Researcher: A leucine on one of the target's helices lies between the helices of a 72-residue minibinder. The target is the TnsA endonuclease N-terminal domain-containing protein from Microvirga ossetica.

Target sequence: MEPGSEYEDNEAEPVILDGVRYRSRNEAKWAVFFQLIDWDAAYEKDRTGKWWVDFTIRTHDGRKVFAEVKPFITELGWPTQSIHFVTEELRLKMLDAVNRGLCDEVVLLSNGAQNYGRHDRGYIGLRPRTEPGTEDGFPAKWERVGLRAAPDGTYLYDFKPGPLPVTPEEKA

Starting binder: QPMSDEEFQARLDAIERDAQDLLRRHKAKAAASGSSEANNRAVEALIGDIPQDMVQSVIRQRRRLDELAAQQ

Folding the sequences together gives this model.
Amino acid sequence: MEPGSEYEDNEAEPVILDGVRYRSRNEAKWAVFFQLIDWDAAYEKDRTGKWWVDFTIRTHDGRKVFAEVKPFITELGWPTQSIHFVTEELRLKMLDAVNRGLCDEVVLLSNGAQNYGRHDRGYIGLRPRTEPGTEDGFPAKWERVGLRAAPDGTYLYDFKPGPLPVTPEEKA
Amino acid sequence: QPMSDEEFQARLDAIERDAQDLLRRHKAKAAASGSSEANNRAVEALIGDIPQDMVQSVIRQRRRLDELAAQQ
């Protein structure tokens, strides 16, 4: 069993929060997070054919975002464990939703604990690239996206690559 | 750019305030709806665990920004 043991337990243990039955504890974790940052995130509100989108998020500026939750673990925003959950099929169906105009943006969310907002440079998830990158592996097909905090400490939704602390390698 | 002491404390305070509000709302709904004890324990654990993860993420981000600034 290569997925994390906590995800396996969550997948077998649905959680009812505020009258909503989340099919896994990991999805419920994200729901609690969204409530704590006061985001409008509706569980399984929209469907694109066979894909029941985990969350439909409305940003403060009115954009519609489809979010999918998978139980992979990240380091510095990139998947490092349980990476088999991040598949080409998933990437293509997320791109299809945007290309068909069903949403303005898509995001892939992880196991949650390492990715809440500003963990490791503010990354929250991954967005599929519309054109391949030049590197191998996940950066070839995905880009990291993050949250931005307003000066008063509230979170602003931002699916562009988040503010990155400057490192020698990242400066060019 | 480094996070100021004021921004840091404001974010921690907001996380704690919002978590307490969410816990209060959950307990009220659980009492009214009669949800199972097992479900209530799971939800209360999430409401306790997620804010702790958020606090740790803010602490680590501040430390990382301070370290990068010191290297320049």
């Amino acid at each position: 069993m290569e997925p994390g043991s906590e995800y396996e337990d969550n997948e077998a243990e649905p959680v009812i929060l505020d009258g909503v039955r989340y099919r896994s504890r990991n999805e419920a974790k994200w729901a609690v997070f969204f409530q704590l940052i006061d985001w409008d995130a509706a569980y399984e509100k929209d469907r694109t054919g066979k894909w029941w989108v985990d969350f439909t998020i409305r940003t403060h500026d009115g954009r519609k975002v489809f979010a999918e939750v998978k139980p992979f673990i990240t380091e510095l925003g990139w998947p490092t464990q349980s990476i088999h959950f991040v598949t080409e099929e998933l990437r293509l169906k997320m791109l299809d939703a945007v290309n068909r105009g069903l949403c303005d943006e898509v995001v892939l969310l992880s196991n949650g604990a390492q990715n809440y907002g500003r963990h490791d440079r503010g990354y929250i998830g991954l967005r599929p690239r519309t054109e391949p990158g030049t590197e191998d592996g996940f950066p070839a097909k995905w880009e990291r996206v993050g949250l931005r905090a307003a000066p008063d400490g509230t979170y602003l939704y931002d699916f562009k690559p988040g503010p990155l602390p400057v490192t020698p390698e990242e400066k060019a | 750019q480094p996070m100021s002491d004021e921004e840091f404390q404001a974010r921690l305070d907001a996380i704690e305030r919002d978590a307490q509000d969410l816990l209060r709302r959950h307990k009220a709904k659980a009492a009214a709806s009669g949800s199972s004890e097992a479900n209530n324990r799971a939800v209360e654990a999430l409401i306790g665990d997620i804010p702790q993860d958020m606090v740790q993420s803010v602490i680590r981000q501040r430390r990382r920004l301070d370290e990068l600034a010191a290297q320049q």

Modeller: That is target L36. The structures and binding effects we discuss are all inferred by computation, not observed.

Researcher: Binder N39, in helix 2, rests against target I16 and hydrogen-bonds to its backbone. Is the N39F variant a stronger or weaker binder than the start?

Modeller: Far weaker, by prediction, with no reliable placement on the target. Phenylalanine cannot make that hydrogen bond, and its ring may not fit.

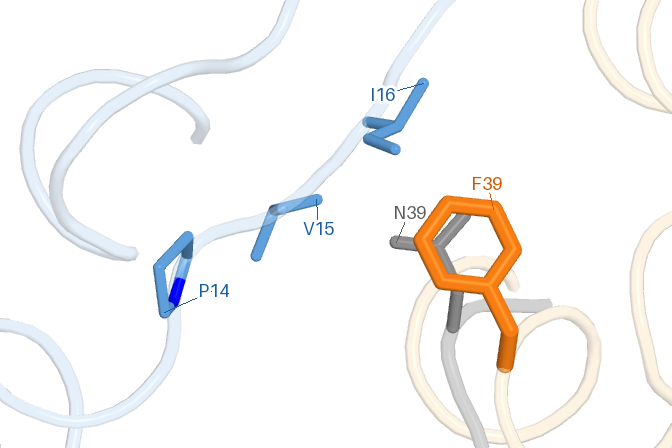
N39F overlaid on the earlier pose near target V15 and I16, with the old side chain gray, the new one orange and target residues blue. In every panel, a dashed line is a polar contact in that particular model; some don't hold up in repeat predictions, and the text doesn't count them.

Researcher: Binder V43, in helix 2, grazes target V15, I16 and L17. Does V43L weaken the interaction?

Modeller: Yes, the predicted loss is large. Leucine reaches target L17 and V32, but the binder sits differently, suggesting the longer side chain doesn't fit the original arrangement.

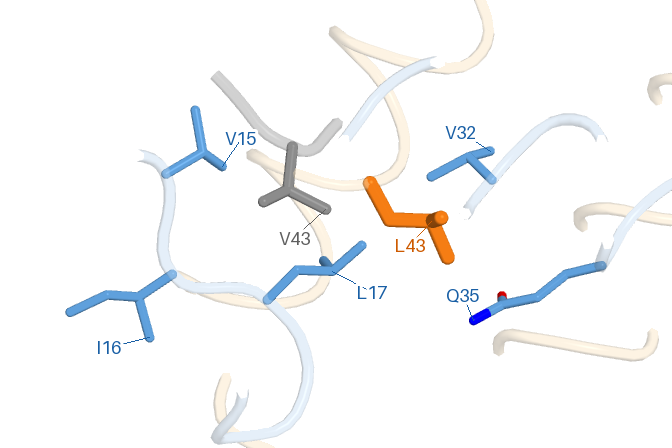
V43L among target V15, I16, L17 and V32.

Researcher: Binder R11, in helix 1, touches target G153, hydrogen-bonds to Y155 and lies near the like-charged R118. Does R11I/N39V, which also replaces the asparagine at target I16, hold on as well?

Modeller: No, it is modelled to hold far less well, and its placement is uncertain. Both swaps remove hydrogen-bonding side chains, so neither can be singled out.

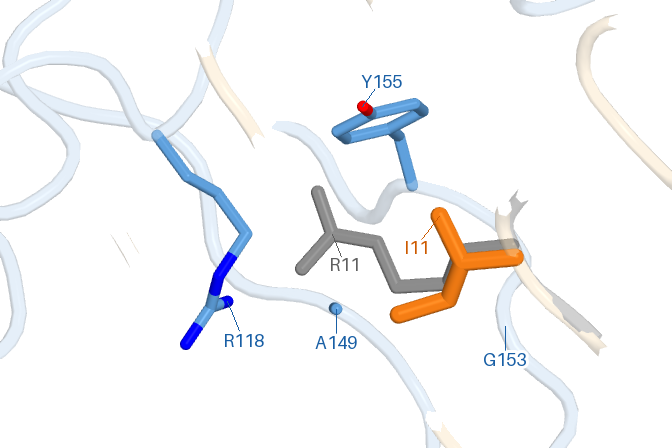
R11I overlaid on the earlier pose near target R118, G153 and Y155.

Researcher: Binder L68, late in helix 2, leans on target P165. Should I worry about L68V?

Modeller: No, predicted binding stays about level. Valine still meets the proline, which probably suffices, and binder R60 gains a hydrogen bond to target G117's backbone. The start remains the running best.

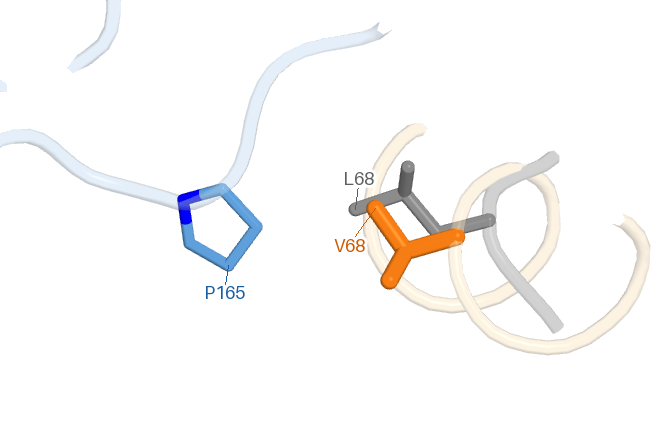
L68V beside target P165.

Researcher: N39A shortens the binder side chain bonded to target I16. Is it affinity-enhancing, affinity-reducing or neutral?

Modeller: Affinity-reducing in the prediction. Alanine keeps no lasting contact, and the pose changes. With small and large replacements both losing, the asparagine's hydrogen bond probably matters.

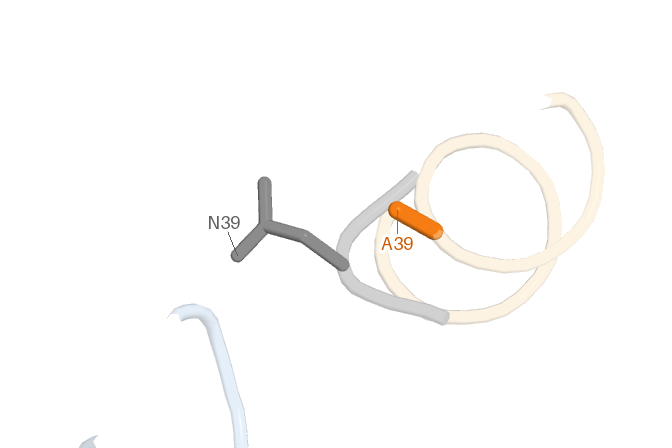
N39A, with no target residue close enough to draw.

Researcher: Binder R25, in helix 1, only brushes target Q35. Does R25M outperform the running best?

Modeller: No, it is predicted to underperform badly, with no dependable pose. So faint a contact doesn't explain that.

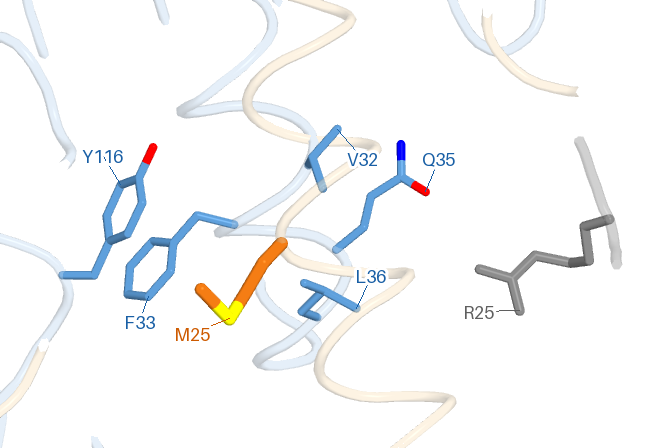
R25M overlaid on the earlier pose near target V32, Q35 and L36.

Researcher: Binder L46, in helix 2, lies against target A28 and K29, and binder N39 bonds to target I16. Is N39E/L46R stronger or weaker?

Modeller: Far weaker, as computed, and it finds no convincing position. Glutamate cannot donate a hydrogen bond as asparagine does, and arginine brings positive charge toward target K29. Either could be responsible.

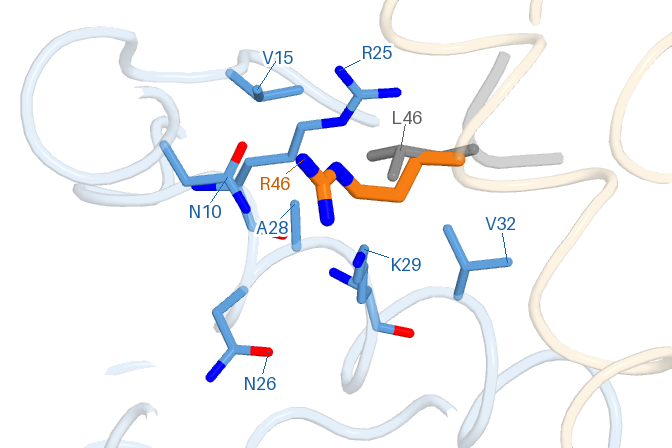
L46R overlaid on the earlier pose near target R25, A28, K29 and V32.

Researcher: R25E reverses the charge of the binder arginine near target Q35. Does it weaken the interaction?

Modeller: Yes, severely in the prediction, again without a trustworthy pose. Neutral and acidic replacements both lose, so arginine's charge or hydrogen bonding may matter more than its starting contact suggests.

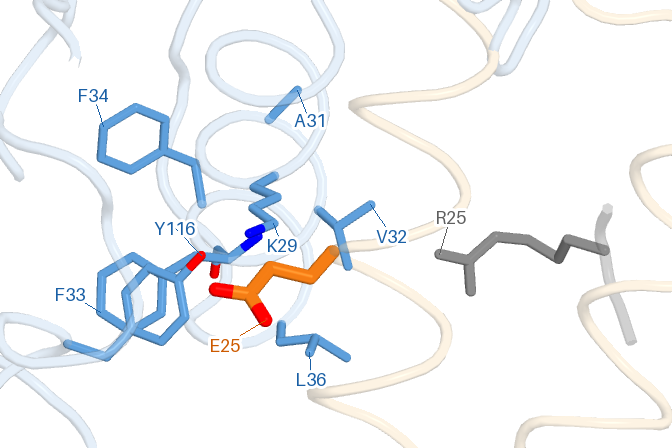
R25E overlaid on the earlier pose near target K29, V32 and L36.

Researcher: Binder R64, in helix 2, sits near another positive residue, target R121. Does R64H hold on as well?

Modeller: Yes, about equally in the model. Histidine has no persistent target contact, so the apparent repulsion probably costs little. The swap isn't kept.

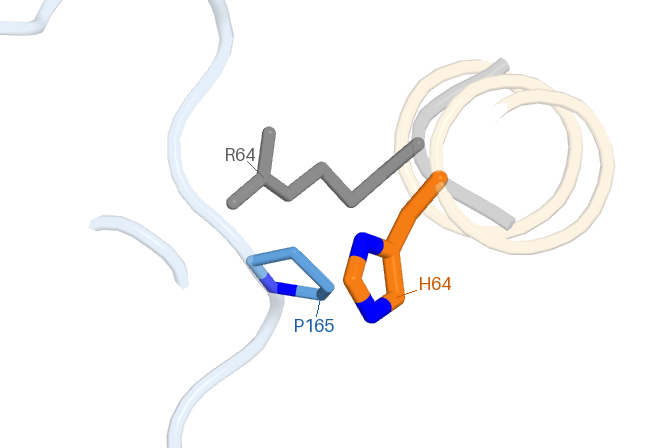
R64H near target P165.

Researcher: Binder Q61, in helix 2, rests against target R118. Might Q61E wreck binding?

Modeller: No, it is predicted to enhance it, and becomes the running best. Glutamate only skims target A149, while binder E7, L46 and M54 gain contact with target P151, V32 and Y155, respectively. Negative charge may suit this arginine-bearing region, but no direct salt bridge explains the gain.

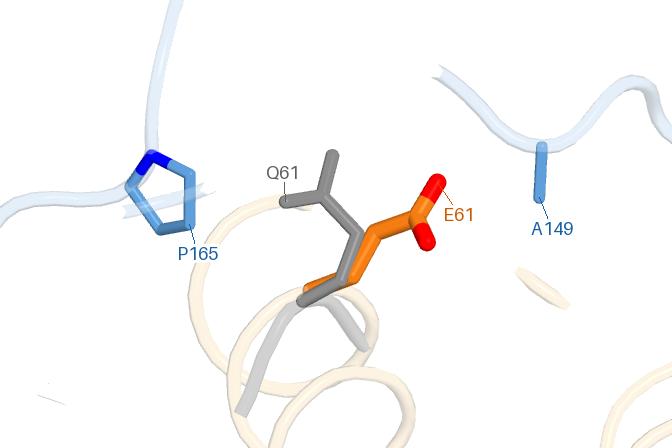
Q61E near target A149 and P165.

Researcher: Binder A45, in helix 2, has no regular target contact. How would you categorise A45E, added to Q61E?

Modeller: As reducing predicted affinity. Glutamate forms a salt bridge with target R25, so the contacts don't explain the loss. An exposed ion pair may simply fail to repay the water it displaces.

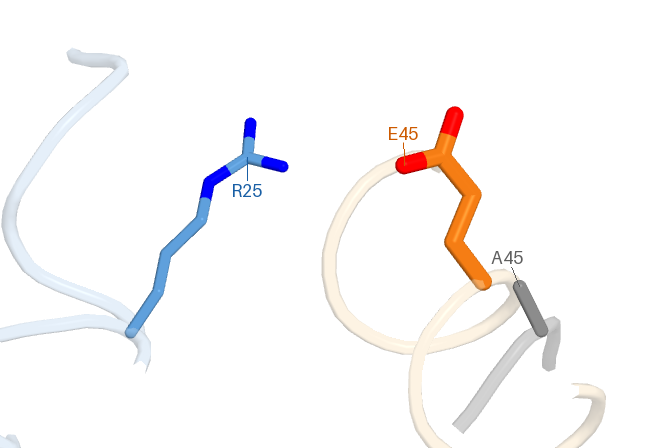
A45E beside target R25.

Researcher: Further along helix 2, binder R63 forms a salt bridge with target E169. Does A45E/R63E outperform the running best?

Modeller: No, it is expected to underperform. Binder E45 again pairs with target R25, but the E169 bridge disappears, as do the recently gained contacts with target P151 and V32. Since A45E loses alone, R63E's share is unclear.

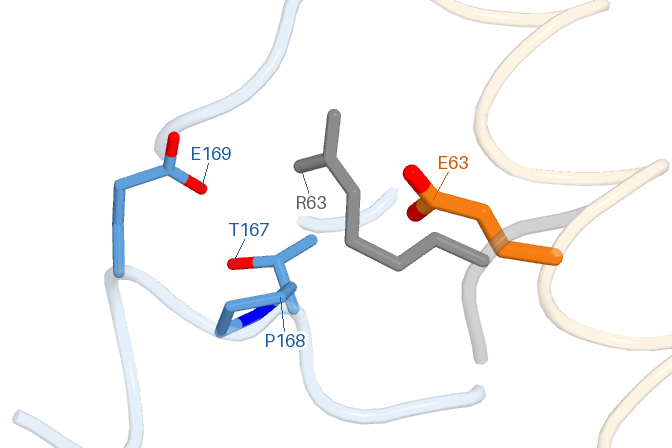
R63E near target T167, P168 and E169.

Researcher: Binder L46 now covers target A28, K29 and V32. Is L46G stronger or weaker?

Modeller: Much weaker, by prediction. Glycine hardly reaches target K29, the binder shifts, and binder L22 and I50 lose contact with target L36 and K29, respectively, though other contacts form. The swap likely leaves a hydrophobic gap and loosens the helix.

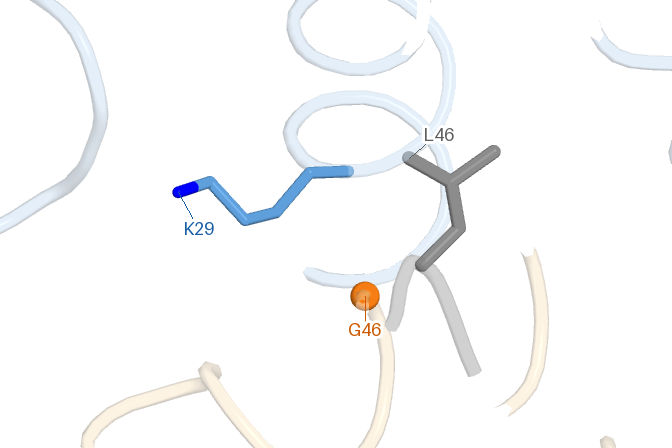
L46G beside target K29.

Researcher: Binder A42, in helix 2, just grazes target R25. Does A42W weaken the interaction?

Modeller: No, the modelled interaction tightens, making Q61E/A42W the running best. Tryptophan spreads over target V15, R25, A28 and K29, probably burying nonpolar surface, including the arginine and lysine stems. Binder H26 and K29 gain hydrogen bonds to target D18's backbone, while binder L22 moves from target L36 to D18.

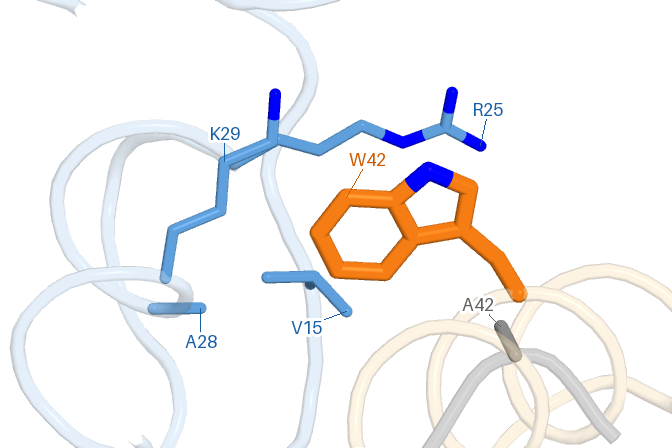
A42W against target V15, R25, A28 and K29.

Researcher: In helix 2, binder D49 has no stable target contact, and binder P51 sits against target L36. Does D49E/P51A hold on as well?

Modeller: Yes, and the prediction is even better, so both swaps join the running best. Glutamate reaches target Q114, while alanine only brushes L36. Longer reach could help, as could removing a proline from a helix, but no variant separates the two.

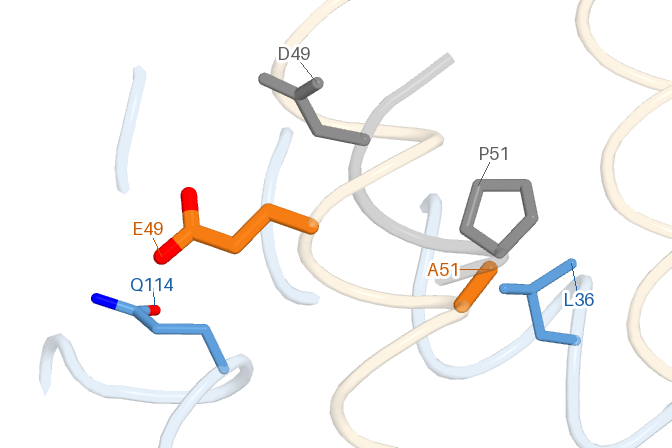
D49E/P51A near target Q114 and L36.

Researcher: Binder H26, in helix 1, hydrogen-bonds to target D18's backbone, and binder E61 now grazes target L164. Should H26K/E61V worry me?

Modeller: Yes, binding is predicted to worsen greatly. Lysine makes a salt bridge with target D18 and a hydrogen bond to Q35, while valine has no sustained contact. The binder shifts, and its E49 pairs with target R25 and K29, but its R11 loses the bond to target Y155 and its L22 leaves target D18 and V32 for L36. The new ion pairs apparently don't compensate, and either swap could be the cause.

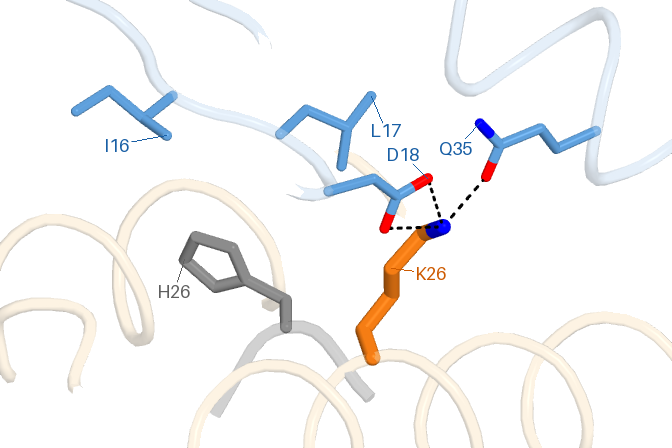
H26K near target D18 and Q35.

Researcher: Binder L22, in helix 1, nestles against target D18, V32 and Q35. Which category does L22Y fall into?

Modeller: Affinity-reducing, as computed. Tyrosine hydrogen-bonds to target D18 and contacts V32, Q35 and L36. However, binder R25 loses the salt bridge to target D18 and hydrogen bond to Q35 that it has in the running best, and binder R11 loses its bond to target Y155. The ring may crowd out more useful interactions.

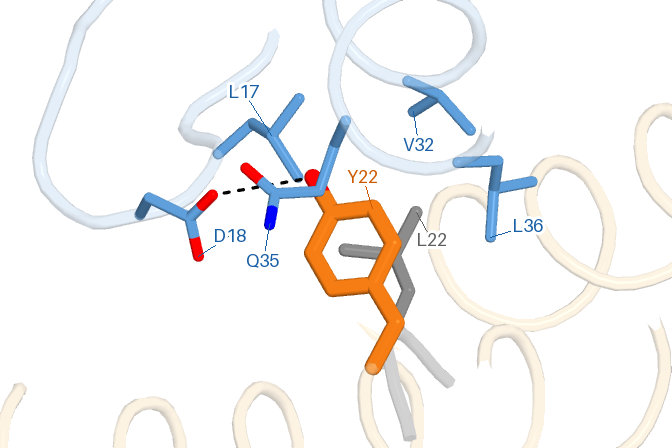
L22Y among target D18, V32, Q35 and L36.

Researcher: Which design is best overall?

Modeller: A42W/D49E/P51A/Q61E, predicted to bind far better than the start, with a confidently modelled interface.

Final binder: QPMSDEEFQARLDAIERDAQDLLRRHKAKAAASGSSEANNRWVEALIGEIAQDMVQSVIRERRRLDELAAQQ

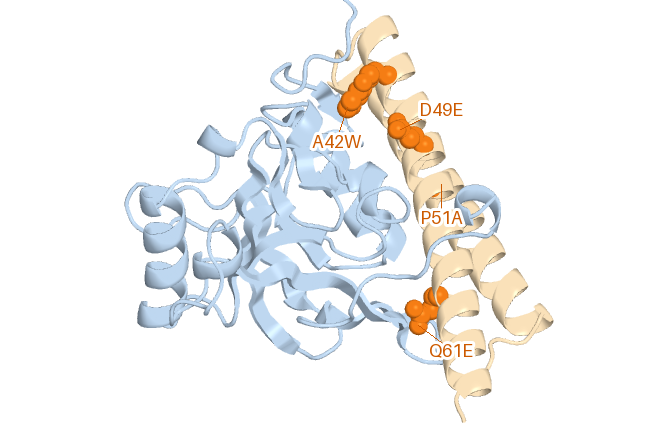
The final complex, with the target pale blue, the binder pale orange and the changed side chains as orange spheres.

Researcher: What does this target want from a binder?

Modeller: The predictions favor a hydrophobic centre, with binder L22, L46, I50 and M54 covering target V32, F33 and L36, and a large aromatic at binder 42 over target V15, R25 and K29. Around it they favor precise polar partners: binder N39 for target I16's backbone, binder R25, H26 and K29 for target D18, and binder R11 for target Y155. Binder D53 also bonds to the backbone of target Y116 to R118 and pairs with R118, though no swap probes it.

They prefer glutamate to glutamine at binder 61, favor E49 and A51 as a pair, and tolerate the swaps tried at 64 and 68. They disfavor replacing binder N39 or R25, glycine at 46, extra bulk at 22 or 43, and glutamate at 45. A new salt bridge or hydrogen bond alone doesn't ensure better predicted binding.